The target is an alkyl sulfatase C-terminal domain-containing protein from Bacillaceae.

Target sequence: MQDWMKYFVEKLNRKESLKPLLRNASLSLVLTCQNESYYMELKNNRFSWRRMKDDDNPDIWLTGDMTSISLVMEGEFLLRKAKKNGSIQLEGSLRKILLLESLFFLSRSRSVPHTG

Starting nanobody, numbered sequentially along the chain: QVQLVESGGGLVQAGDSLRLSCAASGRTSFPAAMAWFRQAPGKEREFVAAIKANNEKTYYADSVRGRFTISKDNAKNTVNLRMNSLKSEDTAIYYCAAIIFFSRRRALRPGFYDYWGQGTQVTVSS

Backbone model:
């Protein structure tokens, strides 16, 4: 789980297409999967992560199994649809949830082959 | 959906010990912690103790620290509250509760808890 978090956050930080969405935005998220909880934060145009502390007060709470978490975080399935069908548990203001859903969708690894 | 059922309440004398149990059952949800709350006549429901699912870290209200012990039994899927040195001030309905999204601040407030039992009466006579 830690290696996946490191990989995912580094991917987000390198994604130039996200920068317009990140301008003057802040977001904090607690992600719980497989009985491990992580705090992820967007601040100063940069994503960071660490293990959750008990006194954390994030904007968004997200819990699910690894399959469901991977689908929503990689942008393959919309966050709000996953909440509605019960595959994840999600709490936060609509504005912050929409921001997070957009970040995950725009971060997905969809590319068209380049032929030169 | 989680269903919570408390047991072990009753009438005891001051200085006695009592053990409450909370059985959890039902469909999968992902509660991060289980807790006990209590409500005395004429008072608001107050936090007693909590235990986290992932590391079994425990939290206690100051009024019960050192006297009460919260623990869980993963094999039986129960959470227990051992209450020692009971006082008349401990008389209350005791509620088991579960919270999906745990933090220390949330754990103290009943409004953040997603699932509740029906409660069990504890009465401590002098």
């Amino acid at each position: 789980m830690q290696d996946w978090m490191k990989y995912f956050v580094e991917k987000l930080n390198r994604k130039e297409s996200l920068k317009p969405l990140l301008r003057n935005a802040s977001l904090s998220l607690v992600l719980t999967c497989q009985n491990e909880s992580y705090y992820m934060e967007l601040k100063n145009n940069r994503f960071s992560w660490r293990r959750m502390k008990d006194d954390d007060n994030p904007d968004i709470w997200l819990t699910g199994d690894m399959t469901s978490i991977s689908l929503v975080m990689e942008g393959e399935f919309l966050l709000r649809k996953a909440k509605k069908n019960g595959s994840i548990q999600l709490e936060g203001s609509l504005r912050k949830i929409l921001l997070l859903e957009s970040l995950f969708f725009l971060s997905r690894s969809r590319s068209v082959p380049h032929t030169g | 959906q989680v269903q919570l059922v408390e047991s072990g309440g009753g009438l005891v004398q001051a200085g006695d010990s009592l053990r409450l149990s909370c059985a959890a059952s039902g469909r999968t949800s992902f509660p991060a912690a289980m807790a006990w709350f209590r409500q005395a006549p004429g008072k608001e429901r107050e936090f007693v103790a909590a235990i986290k699912a992932n590391n079994e870290k425990t939290y206690y209200a100051d009024s019960v620290r050192g006297r009460f012990t919260i623990s869980k039994d993963n094999a039986k899927n129960t959470v227990n509250l051992r209450m020692n040195s009971l006082k008349s001030e401990d008389t209350a309905i005791y509620y088991c509760a579960a919270i999906i999204f745990f933090s220390r601040r949330r754990a103290l407030r009943p409004g953040f808890y997603d699932y509740w039992g029906q409660g069990t009466q504890v009465t401590v006579s002098s």

All structures and binding outcomes here were predicted by computation, and none was measured.

## Variant 1: positions 104 and 106

Changing the binder's arginine 104 to tyrosine and arginine 106 to leucine was computed to be strongly negative for binding relative to the incumbent, the best design so far. In CDR3, Arg104 had packed against the target's Asp54 and shared a backbone hydrogen bond with it, while Arg106 lay against the target's Trp61 and formed a salt bridge with Glu91. The variant could not be placed reliably. Removing two positive charges from an acidic surface was a plausible cause.

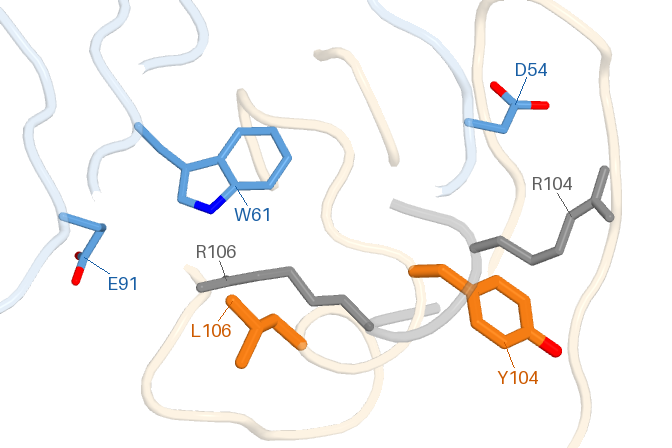
Arginine 104 to tyrosine and arginine 106 to leucine near Asp54, Trp61 and Glu91, with old side chains gray, new ones orange and target residues blue. In every panel, a dashed line is a polar contact in that particular model; only those that persist from model to model count as bonds in the text.

## Variant 2: position 102

With phenylalanine 102 changed to leucine, the variant was predicted to bind far less strongly than the incumbent. The CDR3 ring had rested against the target's Asp54, and no dependable complex emerged with leucine. Hydrophobic character alone was apparently insufficient here.

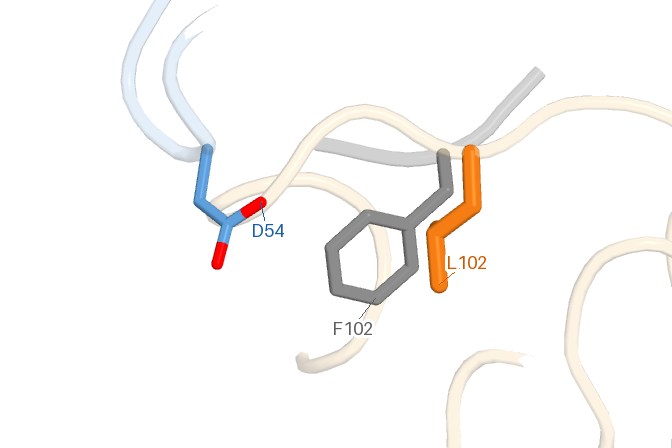
Phenylalanine 102 to leucine, overlaid on the incumbent's pose beside the target's Asp54.

## Variant 3: positions 59 and 101

According to the prediction, tyrosine 59 to phenylalanine with phenylalanine 101 to valine made the binder much worse at holding the target. Tyr59, in CDR2, had hydrogen-bonded to the target's Asp54. Phe101, in CDR3, had covered the target's strand residues Trp61, Leu62, Gln89, Leu90 and Glu91. The variant's binding mode was uncertain, and either the missing hydroxyl or the missing ring could have been responsible.

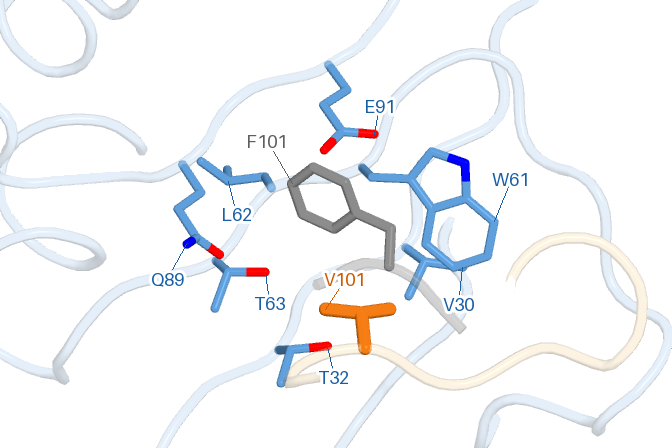
Phenylalanine 101 to valine among target residues including Trp61, Leu62, Gln89 and Glu91.

## Variant 4: positions 104 and 106

The form carrying arginine 104 to histidine and arginine 106 to asparagine performed far worse than the incumbent in the model. It had no well-defined position on the target. Both replacements are polar, but they are shorter than arginine and largely or wholly uncharged, probably a poor match for the target's Asp54 and Glu91.

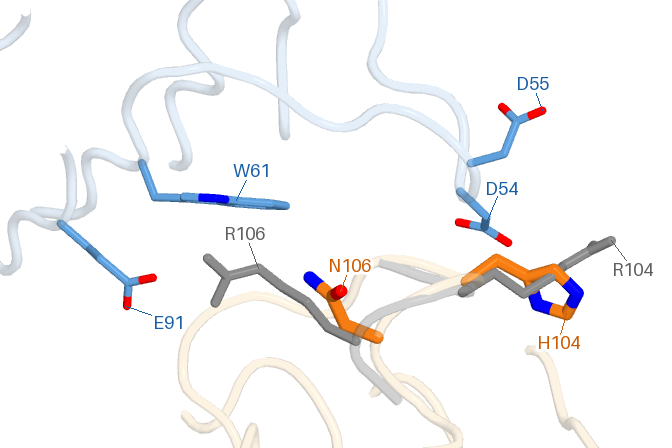
Arginine 104 to histidine and arginine 106 to asparagine, overlaid on the incumbent's pose near the target's Asp54, Asp55, Trp61 and Glu91.

## Variant 5: position 102

Phenylalanine 102 to valine made predicted binding much weaker. As with leucine, the ring that lay against the target's Asp54 was gone and the complex could not be modelled with confidence. Two aliphatic replacements now suggested that the ring's size or flatness mattered.

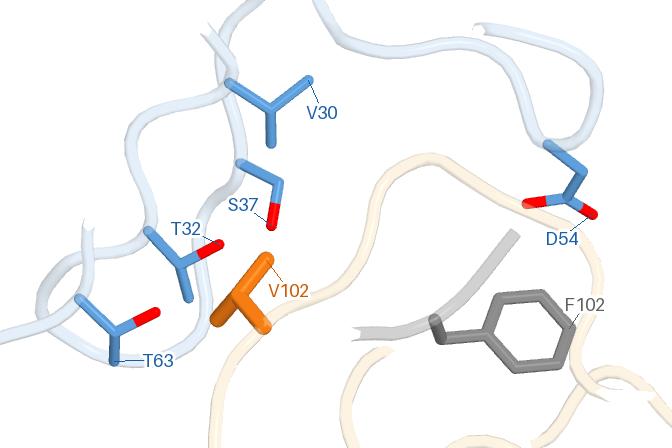
Phenylalanine 102 to valine, overlaid on the incumbent's pose near the target's Ser37, Asp54 and Thr63.

## Variant 6: positions 59 and 103

Tyrosine 59 to histidine with serine 103 to asparagine was computed to be strongly positive for binding, and this variant became the incumbent. In CDR3, Ser103 had only packed against the target's Trp61. Asn103 kept that contact and added a hydrogen bond to the backbone of the target's Asp56, plausibly because its amide reaches farther than a serine hydroxyl.

His59 merely brushed the target's Asp54, giving up the tyrosine's hydrogen bond, and the binder's Phe102 stopped packing there too. Neither contact was therefore indispensable, so Phe102 may have mattered more for loop shape. The new backbone bond was an attractive explanation for the gain, but the two substitutions were not separated.

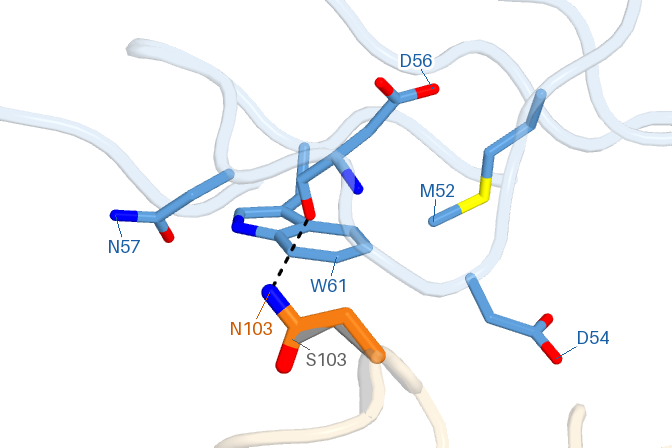
Serine 103 to asparagine beside the target's Asp54, Asp56, Asn57 and Trp61.

## Variant 7: position 101

With phenylalanine 101 changed to leucine, the variant was expected to bind far less strongly than the new incumbent. Phe101 had spanned the target's Trp61, Gln89, Leu90 and Glu91, whereas the leucine variant yielded no trustworthy complex. This lone substitution suggested that the strand surface needed a broad, flat ring.

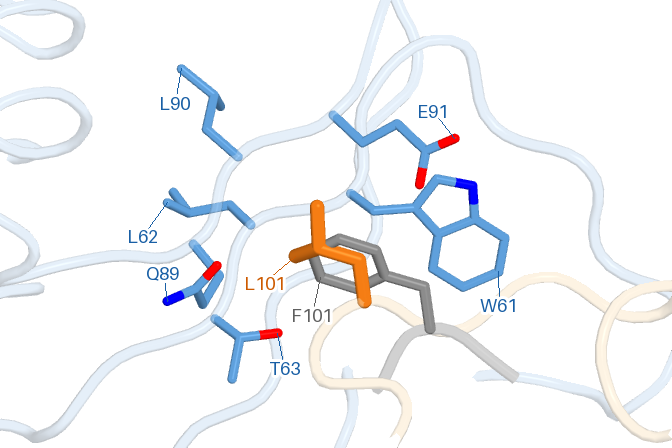
Phenylalanine 101 to leucine facing the target's Trp61, Gln89, Leu90 and Glu91.

## Variant 8: positions 101 and 106

According to the prediction, phenylalanine 101 to leucine with arginine 106 to tryptophan left the binder much worse at holding the target. Both original residues had contacted the target's Trp61 and Glu91, and tryptophan cannot replace a salt bridge. The variant's placement was unresolved. Since Leu101 was damaging alone, this showed only that Trp106 did not rescue it.

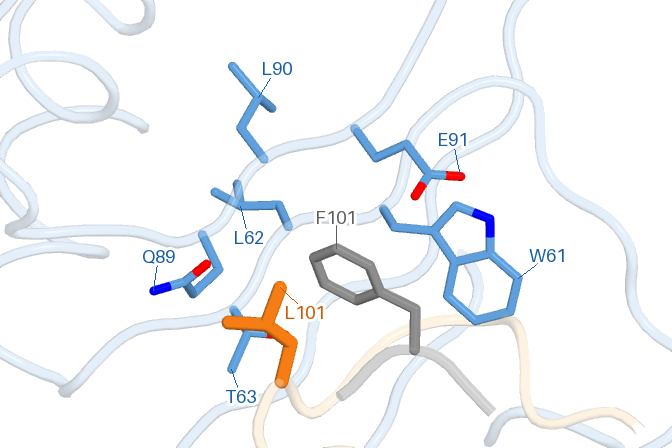
Phenylalanine 101 to leucine, overlaid on the incumbent's pose near the target's Trp61, Gln89 and Glu91.

## Variant 9: position 31

The proline 31 to leucine form performed better than the incumbent in the model and replaced it. Neither residue at this CDR1 position made steady contact with the target, but the neighbors changed. The binder's Arg27 gained a hydrogen bond to the backbone of the target's Gly86, and its Phe30 gained packing against the target's Gln89. In CDR2, Lys52 lost packing against the target's Asp54. Proline restricts the backbone, so its removal may have let CDR1 settle more favorably.

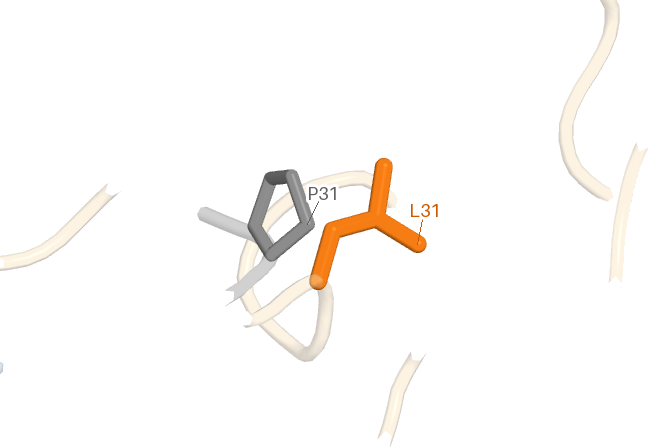
Proline 31 to leucine, with no target residue close enough to be drawn.

## Variant 10: position 101

Phenylalanine 101 to leucine, now on the Leu31 background, made predicted binding much weaker. With the ring no longer available to the target's Trp61, Gln89, Leu90 and Glu91, no reliable complex was found. The added CDR1 contacts evidently could not compensate.

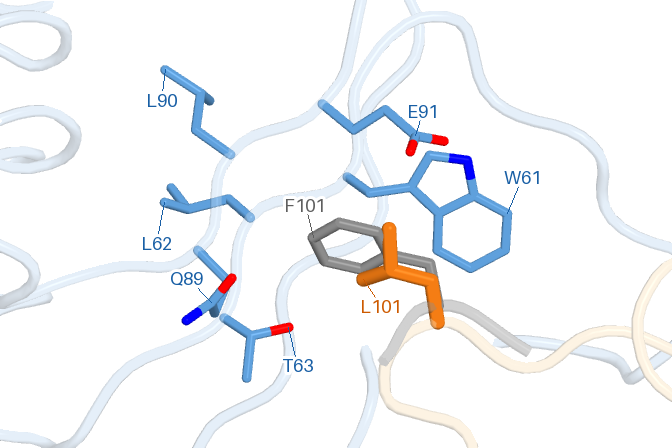
Phenylalanine 101 to leucine near the target's Trp61, Leu62, Gln89 and Glu91.

## Variant 11: positions 30 and 103

Phenylalanine 30 to serine with asparagine 103 back to serine was computed to be strongly negative for binding. Ser30 made no steady contact where Phe30 had packed against the target's Gln89. Ser103 still touched the target's Trp61 but lost the hydrogen bond to the Asp56 backbone. That bond thus came and went with asparagine, although the loss in CDR1 could also have contributed to the decline.

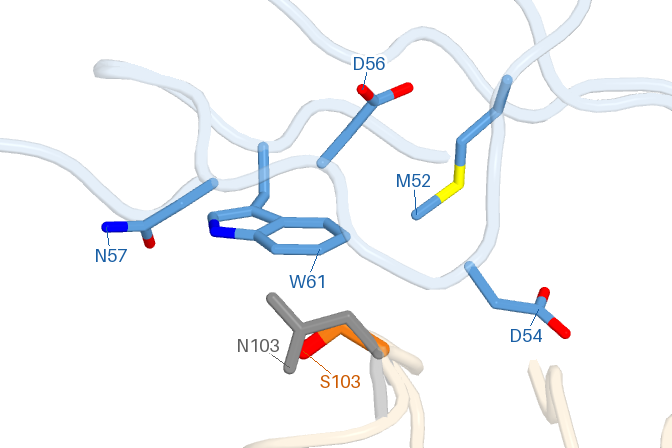
Asparagine 103 to serine beside the target's Asp54, Asp56 and Trp61.

## Variant 12: positions 101 and 104

With phenylalanine 101 changed to leucine and arginine 104 to lysine, the variant was predicted to bind far less strongly than the incumbent. By this stage Arg104 formed salt bridges with the target's Asp54 and Asp55, in addition to its backbone bond and packing. Lysine preserved the charge, yet the variant had no convincing binding mode. Losing the Phe101 ring was enough to explain that, so lysine's suitability remained open.

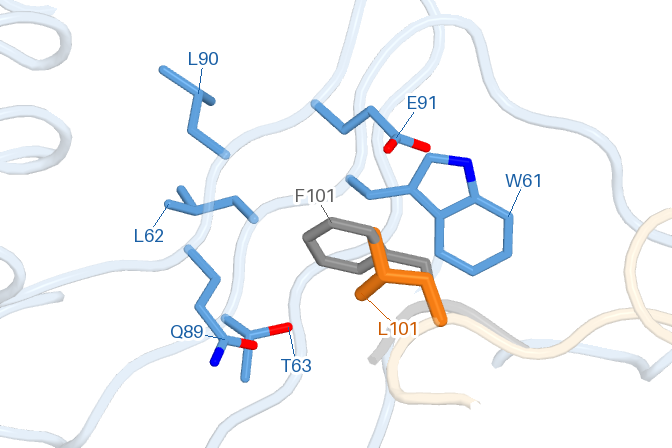
Phenylalanine 101 to leucine opposite the target's Trp61, Gln89, Leu90 and Glu91.

## Variant 13: positions 30 and 111

According to the prediction, phenylalanine 30 to isoleucine with glycine 111 to glutamate made the binder no better or worse at holding the target, and the incumbent was retained. Ile30 packed against the target's Gln89 as Phe30 had, suggesting that nonpolar bulk could serve there without a ring. Position 111, in CDR3, made no steady target contact before or after, which may explain why a negative charge was tolerated.

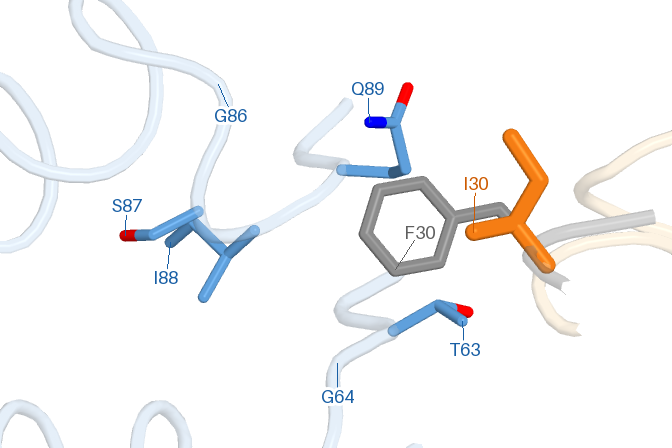
Phenylalanine 30 to isoleucine near the target's Thr63, Gly64, Gly86 and Gln89.

## Variant 14: positions 101 and 102

The form carrying phenylalanine 101 to glycine and phenylalanine 102 to proline performed far worse than the incumbent in the model. Phe102 had only grazed the target's Met52 and Trp61, but glycine removed all of Phe101's side-chain packing on the strands. The variant could not be positioned with confidence. Placing flexible glycine beside rigid proline may also have reshaped CDR3.

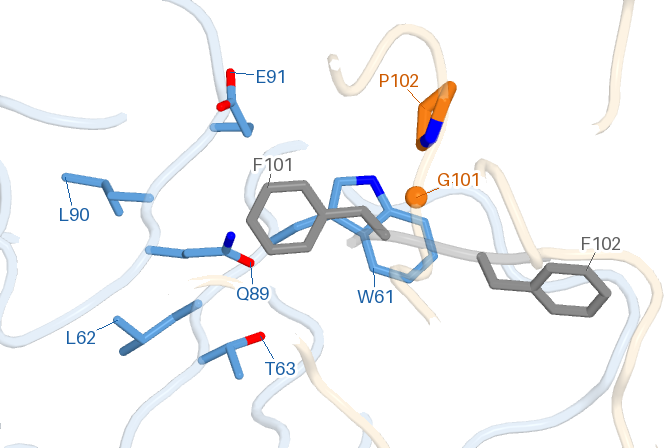
Phenylalanine 101 to glycine and phenylalanine 102 to proline near the target's Trp61, Gln89, Leu90 and Glu91.

## Variant 15: positions 100 and 103

Isoleucine 100 to leucine with asparagine 103 to proline made predicted binding much weaker. Ile100, in CDR3, had packed against the target's Gln89, and Asn103 had engaged Asp56 and Trp61 on the target. No dependable complex emerged. Proline cannot donate a hydrogen bond and constrains the loop, making it the likelier cause, though leucine was not tested separately.

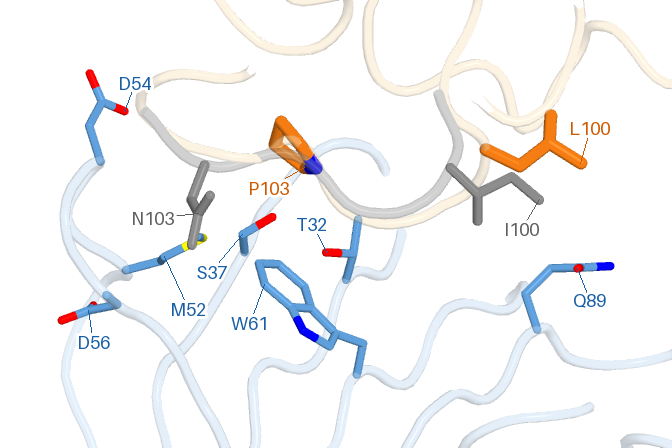
Isoleucine 100 to leucine and asparagine 103 to proline, overlaid on the incumbent's pose near the target's Asp56, Trp61 and Gln89.

## Variant 16: positions 103 and 112

Asparagine 103 to threonine with phenylalanine 112 to glycine was computed to be strongly negative for binding. The variant's placement was uncertain. Threonine, like serine, may have been too short to reach the target's Asp56 backbone. Phe112 had made no steady target contact, so any cost from its removal was presumably indirect, perhaps through lost support for CDR3.

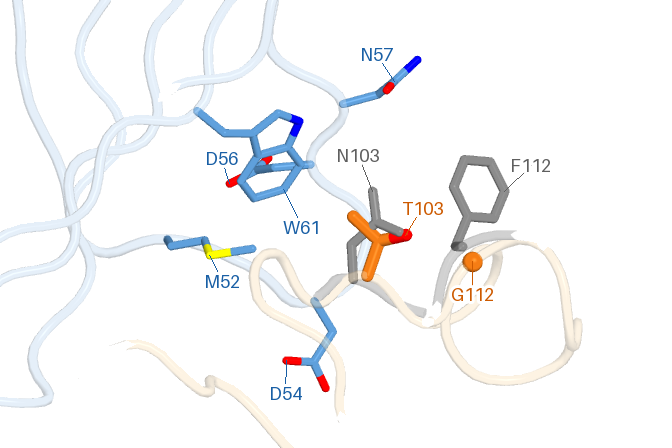
Asparagine 103 to threonine and phenylalanine 112 to glycine, shown with the target's Asp54, Asp56 and Trp61.

## Variant 17: positions 100 and 102

With isoleucine 100 changed to asparagine and phenylalanine 102 to valine, the variant was expected to bind far less strongly than the incumbent. It gave no reliable complex. Polar asparagine replaced the nonpolar side chain against the target's Gln89, but Val102 had already been damaging in the starting design and might have sufficed. Phe102's faint contacts with the target's Met52 and Trp61 did not account for such sensitivity.

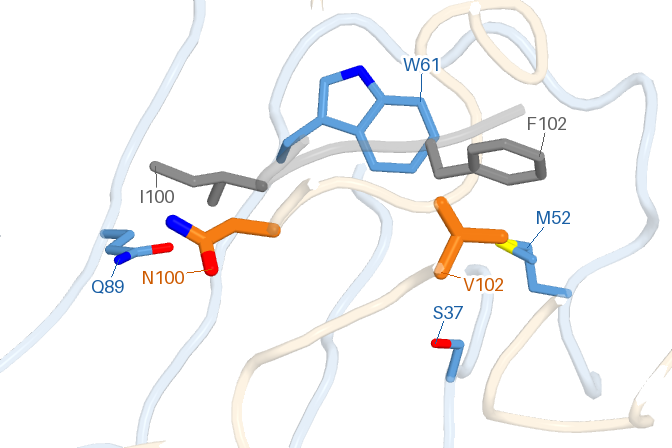
Isoleucine 100 to asparagine and phenylalanine 102 to valine near the target's Met52, Trp61 and Gln89.

## Variant 18: position 106

According to the prediction, arginine 106 to methionine made the binder much worse at holding the target. Methionine is long and flexible and might have packed against the target's Trp61, but it cannot form the salt bridge with Glu91. The binding mode became uncertain. This lone substitution pointed to arginine's charged tip, consistent with the earlier variants bearing leucine, asparagine or tryptophan here.

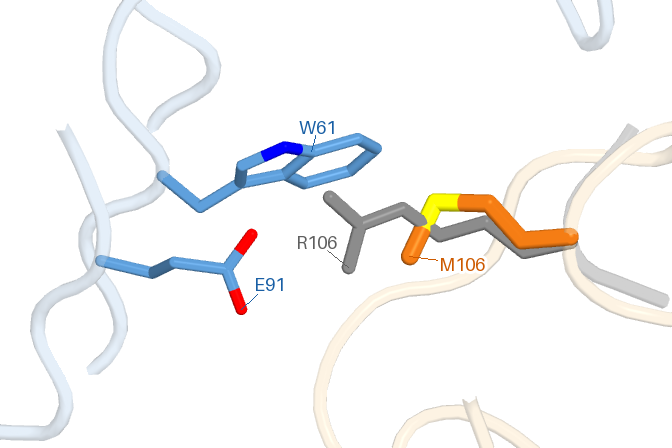
Arginine 106 to methionine, overlaid on the incumbent's pose beside the target's Trp61 and Glu91.

## What the predictions favored

Variant 9 was the best design overall, carrying proline 31 to leucine, tyrosine 59 to histidine and serine 103 to asparagine. Its interface was modelled with confidence, and its predicted binding was far better than that of the starting nanobody.

Final sequence: QVQLVESGGGLVQAGDSLRLSCAASGRTSFLAAMAWFRQAPGKEREFVAAIKANNEKTHYADSVRGRFTISKDNAKNTVNLRMNSLKSEDTAIYYCAAIIFFNRRRALRPGFYDYWGQGTQVTVSS

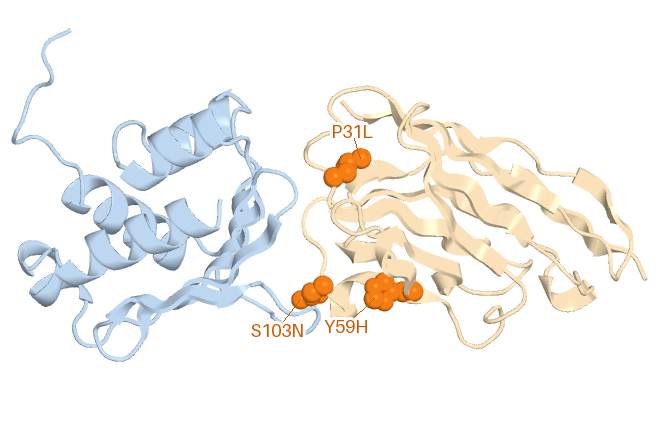
The whole final complex, with the target pale blue, the binder pale orange and the side chains that differ from the start as orange spheres.

The predictions favored a binder that covered the target's strands with an aromatic ring and met its acidic residues with positive charge. Single substitutions gave the firmest support to Phe101, against the target's Trp61, Gln89, Leu90 and Glu91; to Arg106, against Trp61 and Glu91; and to Phe102, despite its scant contact. The binder's Arg104, Lys52 and Lys57 formed salt bridges with the target's acidic loop around Asp54, and its Asn103 reached that loop's backbone at Asp56, although none was tested alone.

At the edge of the site, the models favored nonpolar bulk at binder positions 30 and 100 against the target's Gln89. They also preferred leucine to proline at 31, with the binder's Arg27 then bonding to the target's Gly86 backbone. The changes they most clearly discouraged were smaller, nonaromatic side chains at 101 or 102 and loss of the charge at 106. Serine, threonine or proline at 103 and replacements for Arg104 also fared poorly, though only in paired substitutions.